The target is a DUF3617 domain-containing protein from Pseudomonadota.

Target sequence: MPRFIPITLALFATSFSAFAQNPIDTQPGMWEYRTETKMTGMPMAIPPQIFQRCITPQDVAQNKQLINGGQANNPCTISNFKAGSGKLSFDFACKNPQGMMKGSTSGNASPTSLDLETRVQMVPPQQGMSDMTQKMKAKRIGDC

Starting nanobody, numbered sequentially along the chain: EVQLVESGGGLVQAGGSLRLSCVASGIFNENNFVAWYRQPPGNERDWVATITRGETKYADSVKGRFTVSRDNAKNTLYLQMNSLEPEDTATYYCWDVNMLIWGQGTLVTVSS

Co-folded model of the target and the binder:
Amino acid sequence: MPRFIPITLALFATSFSAFAQNPIDTQPGMWEYRTETKMTGMPMAIPPQIFQRCITPQDVAQNKQLINGGQANNPCTISNFKAGSGKLSFDFACKNPQGMMKGSTSGNASPTSLDLETRVQMVPPQQGMSDMTQKMKAKRIGDC
Amino acid sequence: EVQLVESGGGLVQAGGSLRLSCVASGIFNENNFVAWYRQPPGNERDWVATITRGETKYADSVKGRFTVSRDNAKNTLYLQMNSLEPEDTATYYCWDVNMLIWGQGTLVTVSS
């Protein structure tokens, strides 16, 4: 008489951790930013702006280096983030009590450089401020 | 980080004057491109004036009456508004265009 041995099925619970990975390996440090802005309805050319900002590890973790070099005080949310082979793109929305700026960004990035183009819309639309484009170039220039 | 806060709005009679302030916290220098805008009640925002590196420009509707100035020691831009008219009634905003930073606005009411 063959004896049946009961097979104990061990359930291995595999935990799926949703990793919020920062797809941009930005090196913290002192960065120099150059922005060029064009705005529909502005009655004069907007000169390029050059500034320096200390980009912290926390700024990088929050992707703040990608929007205004971490200068914006308005809350911004990034969505539809895609990155690979030194390229990136994303959408953003920055809210304040008076309305919202929203837009899209695309371009090239490395641990020490950004070369991005952004299109921005004011919501609700504002006469003389309805469409804006920015070209942003940034490079790491040292430690803070 | 930079914040912009407008102040100095209020009620004034036609022909009067007000000085608006735009106070920046954080890094703010002569290379910032700042625009003053106004939104009349029930209307769209209109450009008023700009300043960068000491260069100023004005909308035709305010030229000769309004003056923009900067006090770098106080991180403050001013909009001096003279010979005010009822049509100048609006909420006034300062905006750092390159930095995509704007203030909350200050209400100016010009009574006839």

However plausible they look, all the structures and binding effects here are computed, and none has been measured.

## Mutant 1: F33L/L100M

The binder's F33, in CDR1, rests against target loop residues M42, M44, I46 and P47, while L100, in CDR3, meets target N68, M101, M132 and Q134. What follows if both become other hydrophobic residues?

Result: Predicted affinity is lower, so the starting design remains the template. The binder shifts, with L33 touching target I46 and Q49, and M100 touching target M101, V120 and M132. Leucine may cover the loop less well than a ring, but either mutation could be responsible.

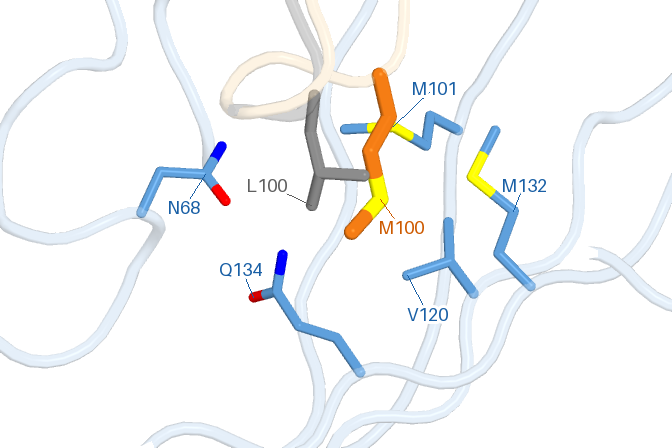
L100M near target N68, M101, V120, M132 and Q134, with the old side chain gray, the new one orange and target residues blue. In every panel, a dashed line is a polar contact in that particular model; a bond that most other predictions lack is treated as absent in the text.

## Mutant 2: F33H

Can histidine, a smaller and more polar ring, take over F33's contacts with the target's M42–P47 loop?

Result: The mutation is computed to be unfavorable. H33 keeps target I46 and P47 and hydrogen-bonds to the P47 backbone, but gives up both methionines. Binder N98 loses its own bond to that backbone. This nonpolar surface probably suits a greasier ring.

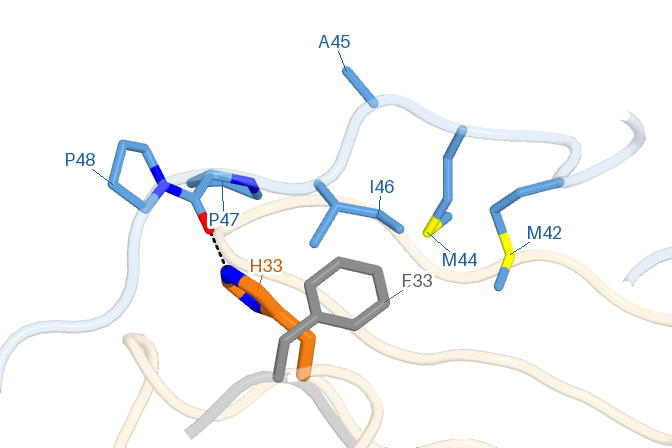
F33H beside target M42, M44, I46 and P47.

## Mutant 3: F33Y/D96G

Suppose F33 gains a hydroxyl beside that loop, while CDR3's D96, which only grazes target Q49, loses its side chain. How does the binder fare?

Result: This mutant is expected to be a weaker binder. Y33 touches target I46, P47 and Q49 but neither methionine, and G96 makes no lasting contact. Binder N98 loses its hydrogen bonds to target T37, P47 and Q134. Glycine may loosen CDR3, though the hydroxyl could also be at fault.

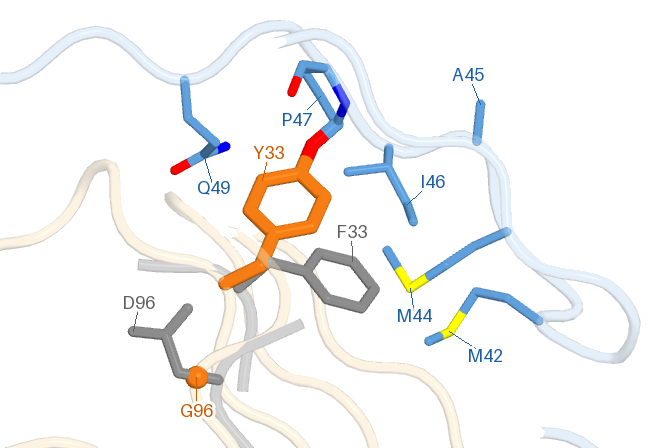
F33Y/D96G with target M42, M44, I46, P47 and Q49.

## Mutant 4: V97N

In CDR3, V97 lies in light contact with target T37, M39, M42, I46 and Q134. What does an amide do in these mixed surroundings?

Result: V97N is predicted to diminish binding. N97 hydrogen-bonds to target T37, but the binder settles differently and its Y37 loses target M129. The new bond may not repay the cost of placing a polar group among methionines and isoleucine.

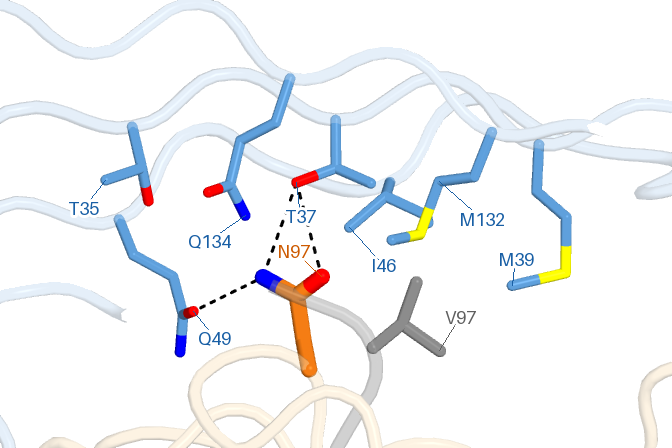
V97N amid target T37, M39, I46 and Q134.

## Mutant 5: N98Y/M99L

CDR3's N98 touches target Q49 and hydrogen-bonds to T37, the P47 backbone and, through its own backbone, Q134. Its neighbor M99 meets target Q49, F51, N68 and Q71. What happens with tyrosine and leucine in their places?

Result: Predicted affinity is higher, and N98Y/M99L becomes the template. Y98 lies against target I46 and Q49, retains a bond to the P47 backbone and takes over M99's backbone bond to N68. L99 touches only target Q71. Tyrosine plausibly helps by combining nonpolar surface with hydrogen bonding, although this pair cannot apportion the credit.

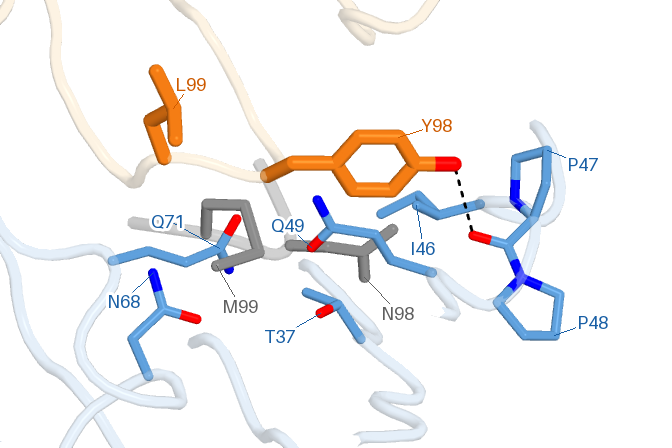
N98Y/M99L with target I46, P47, Q49, N68 and Q71.

## Mutant 6: F33Y/W95T

In the new template, F33 touches target M42, I46 and P47, and CDR3's W95 lies against target M39, M122 and M129. What comes of pairing tyrosine at 33 with a small threonine at 95?

Result: The mutant is much less likely to bind, by the model. Y33 keeps only target P47, and T95 only M129. Thinning two hydrophobic patches at once probably explains the size of the drop.

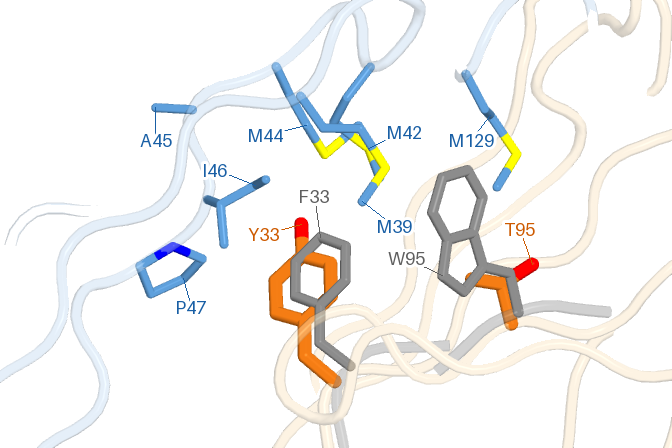
F33Y/W95T with target M39, M42, I46, P47 and M129.

## Mutant 7: W95L/V97I

W95 meets the same methionines, and V97 now contacts target M39 and I46. What if the first shrinks and the second grows, with both staying nonpolar?

Result: The pair is computed to be unfavorable. L95 merely brushes target M129, while I97 touches M42 and I46. Neither holds target M39, suggesting that isoleucine's extra carbon cannot make up for the missing ring.

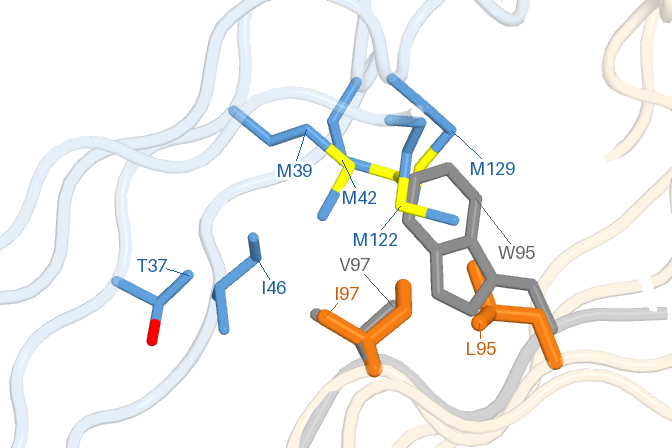
W95L/V97I near target M39, M42, I46, M122 and M129.

## Mutant 8: W95Y

How does tyrosine, still aromatic but smaller, compare with W95 against target M39, M122 and M129?

Result: Predicted affinity is lower. Y95 retains only target M39, although binder W102 picks up M129. Binder Y98 also loses its backbone bond to target N68, so the cost may lie in how CDR3 sits in this template.

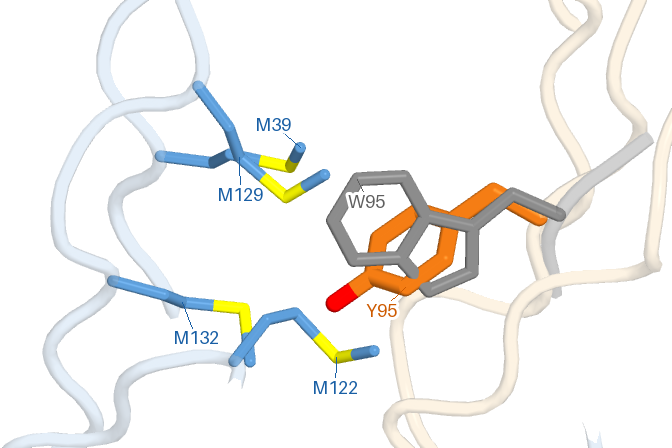
W95Y among target M39, M122, M129 and M132.

## Mutant 9: W95L/Y98S

W95 faces the methionines, while Y98 touches target I46 and Q49 and bonds to P47 and N68. What if leucine and serine replace these rings?

Result: This is expected to be a far weaker binder. L95 reaches only target M129. S98 hydrogen-bonds to target Q49 and, through its backbone, Q134, but leaves I46 and P47. Small polar contacts seem a poor substitute for broad aromatic surfaces, though each mutation's share is unknown.

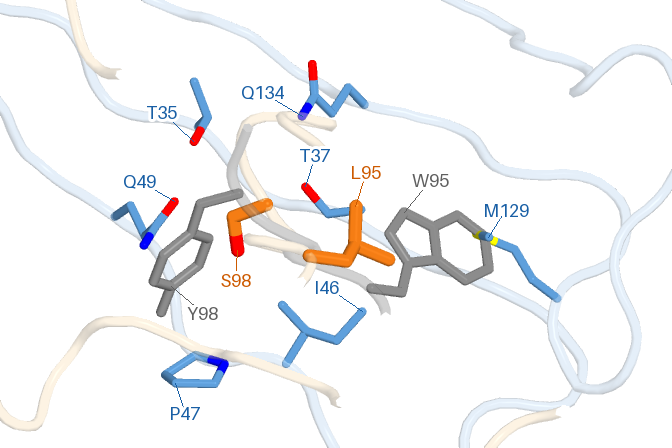
W95L/Y98S with target I46, P47, Q49, M129 and Q134.

## Mutant 10: T52L

T52, in CDR2, touched target P47 in the starting design but makes no persistent contact in the template. What does a longer, nonpolar side chain do here?

Result: T52L is predicted to boost binding and joins N98Y/M99L in the template. L52 reaches target P47, whose ring offers a nonpolar face that likely suits leucine. Elsewhere, binder Y37 gains a hydrogen bond to the backbone of target G41, while F33 lets go of M42.

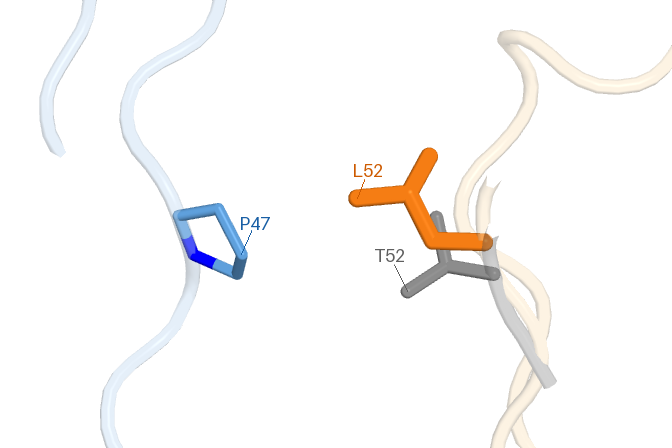
T52L beside target P47.

## Mutant 11: Y98N

Y98 now lies along target I46, P47 and Q49, still bonding to P47 and N68. What happens if this position alone returns to asparagine?

Result: The reversion is computed to be strongly unfavorable. N98 only skims target T35, Q49, N68 and Q71, and the bond from binder Y37 to target G41 disappears. Since L99 is unchanged, this isolates tyrosine's value in the current template, probably as a brace for the target loop.

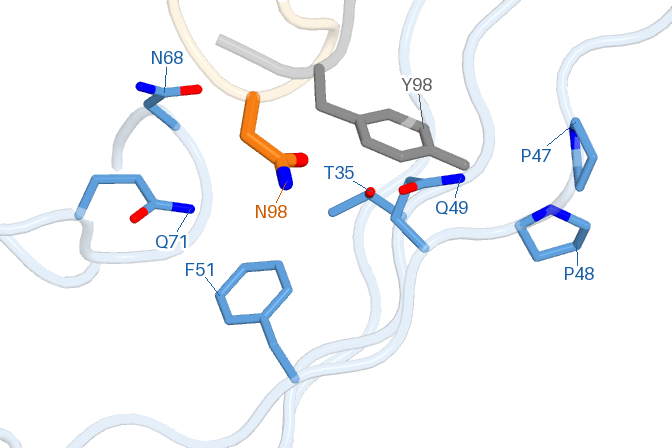
Y98N near target T35, P47, Q49, N68 and Q71.

## Mutant 12: Y98F/L99M

Y98 hydrogen-bonds to the backbone of target P47, and L99 touches target Q71. What is the effect of removing the hydroxyl and restoring methionine next door?

Result: By the model, this mutant is less likely to bind. F98 keeps target Q49 and the backbone bond to N68, but loses I46 and P47, including the hydrogen bond. M99 touches Q71 just as leucine did. That points to the hydroxyl as an anchor for the ring, without clearing L99M.

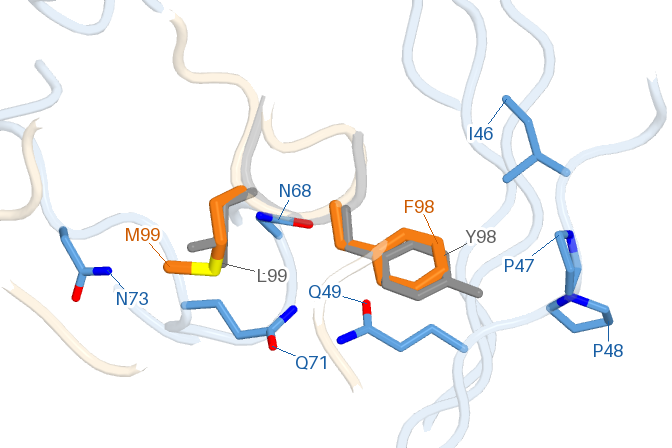
Y98F/L99M with target I46, P47, Q49, N68 and Q71.

## Mutant 13: W95Y

W95 still contacts target M39, M122 and M129, but the template now carries L52. How does tyrosine fare in this setting?

Result: Here predicted affinity is higher, and W95Y enters the template. Y95 again touches only target M39. This time binder Y98 keeps its bond to target N68, L100 gains contact with N68, and framework residues R45 and Y93 engage target Q98. These distant contacts may account for the gain, but Y95's own contacts do not explain the reversal. A mutation's predicted effect can depend on the rest of the binder.

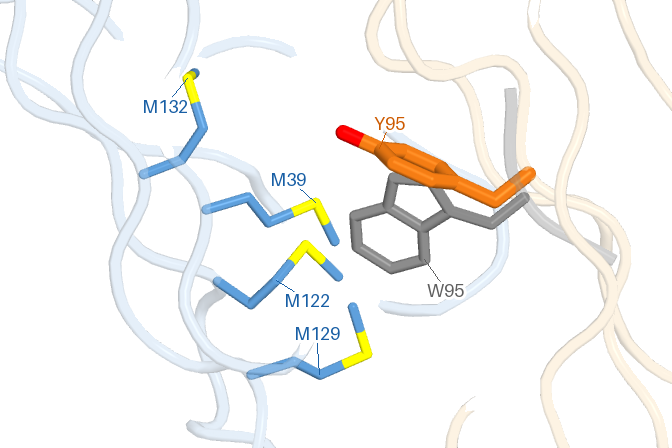
W95Y in the L52 background, with target M39, M122, M129 and M132.

## Mutant 14: F33E

F33 now rests on target I46 and P47. What does a negative charge do in that spot?

Result: F33E is predicted to diminish binding sharply. The model cannot place the binder reliably, so there are no new contacts to interpret. A carboxylate would presumably shed water here without finding a charged partner.

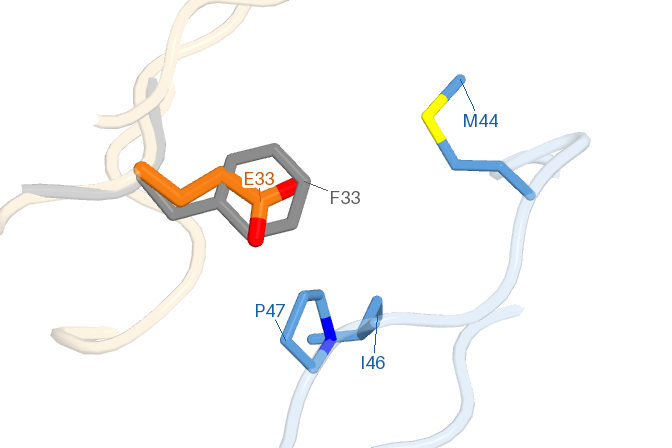
F33E overlaid on the template's pose, beside target M44, I46 and P47.

## Mutant 15: T50Y/Y95P

CDR2's T50 touches target M42 and M44, and Y95 touches target M39. What follows from a tyrosine at 50 and a proline at 95?

Result: Predicted affinity is far lower. Y50 meets the same methionines as threonine, while P95 has no stable target contact. Binder Y37 loses target G41, and V2 loses its backbone bond to target A72. Proline removes an aromatic face and a backbone NH, making it the likelier cause, though a bulkier residue 50 may contribute.

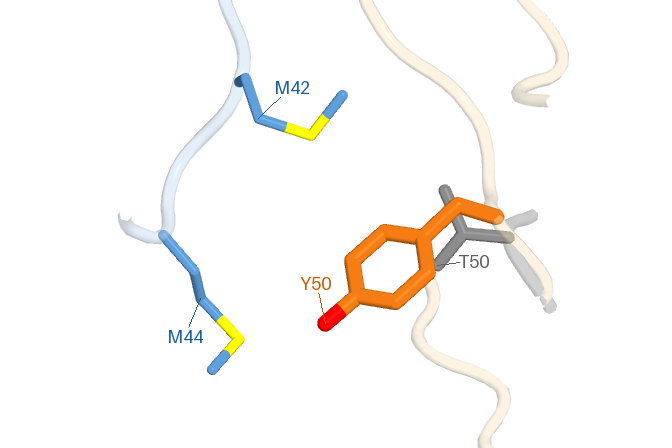
T50Y beside target M42 and M44.

## Mutant 16: F33S

Can a small, uncharged serine stand in for F33 against target I46 and P47?

Result: F33S is expected to make a much weaker binder. S33 holds no lasting contact with the target. Binder L52 reaches target M44 and R53 bonds to the P48 backbone, but the links to target G41 and A72 vanish. Serine is probably too short and polar to cover this patch.

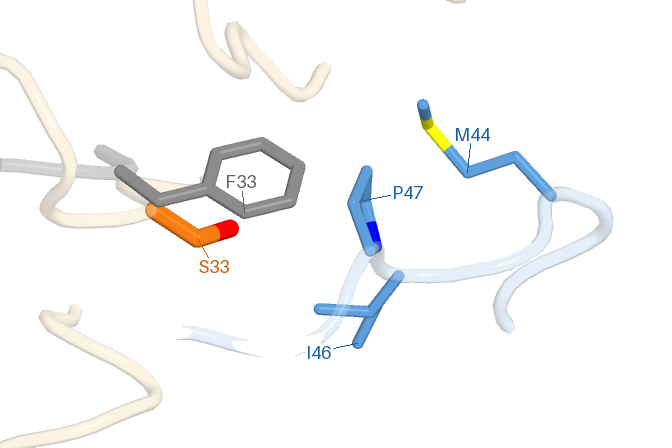
F33S near target M44, I46 and P47.

## What the target wants

The best design is mutant 13, carrying T52L/W95Y/N98Y/M99L. It is expected to be a far stronger binder than the starting nanobody, and its interface is modelled with confidence.

Final sequence: EVQLVESGGGLVQAGGSLRLSCVASGIFNENNFVAWYRQPPGNERDWVATILRGETKYADSVKGRFTVSRDNAKNTLYLQMNSLEPEDTATYYCYDVYLLIWGQGTLVTVSS

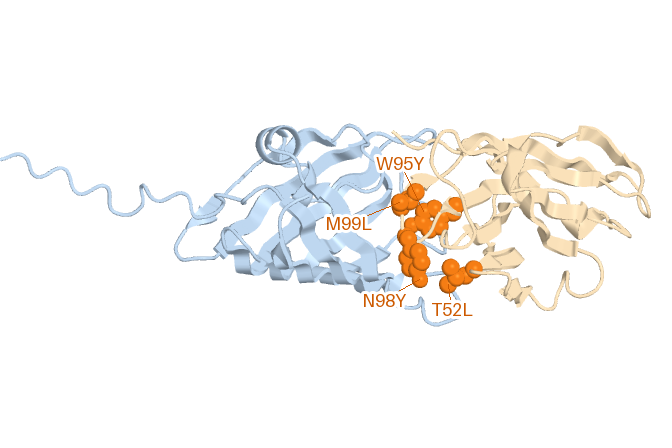
The final complex, with the target pale blue, the binder pale orange and the side chains that differ from the start as orange spheres.

The predictions favor nonpolar coverage of the target's G41–P47 loop, secured by hydrogen bonds to its backbone. On the binder, that means phenylalanine at 33 against I46 and P47, leucine at 52 against P47, and tyrosine at 98, which offers both a ring and a hydrogen bond. Binder Y37, W47, T50 and V97 line the rest of that loop.

Against target M39, the model favors an aromatic residue at binder position 95, with the choice of tyrosine or tryptophan depending on the background. Binder L100 and W102 cover further target methionines, and R45 bonds to target Q98, although their individual contributions were not isolated.

The predictions argue against small, polar or charged replacements for F33, asparagine at 97, and giving up Y98. Every mutant with a nonaromatic residue at 95 also has lower predicted affinity, though each carries a second mutation. On this target, a new hydrogen bond seldom appears to compensate for lost hydrophobic contact.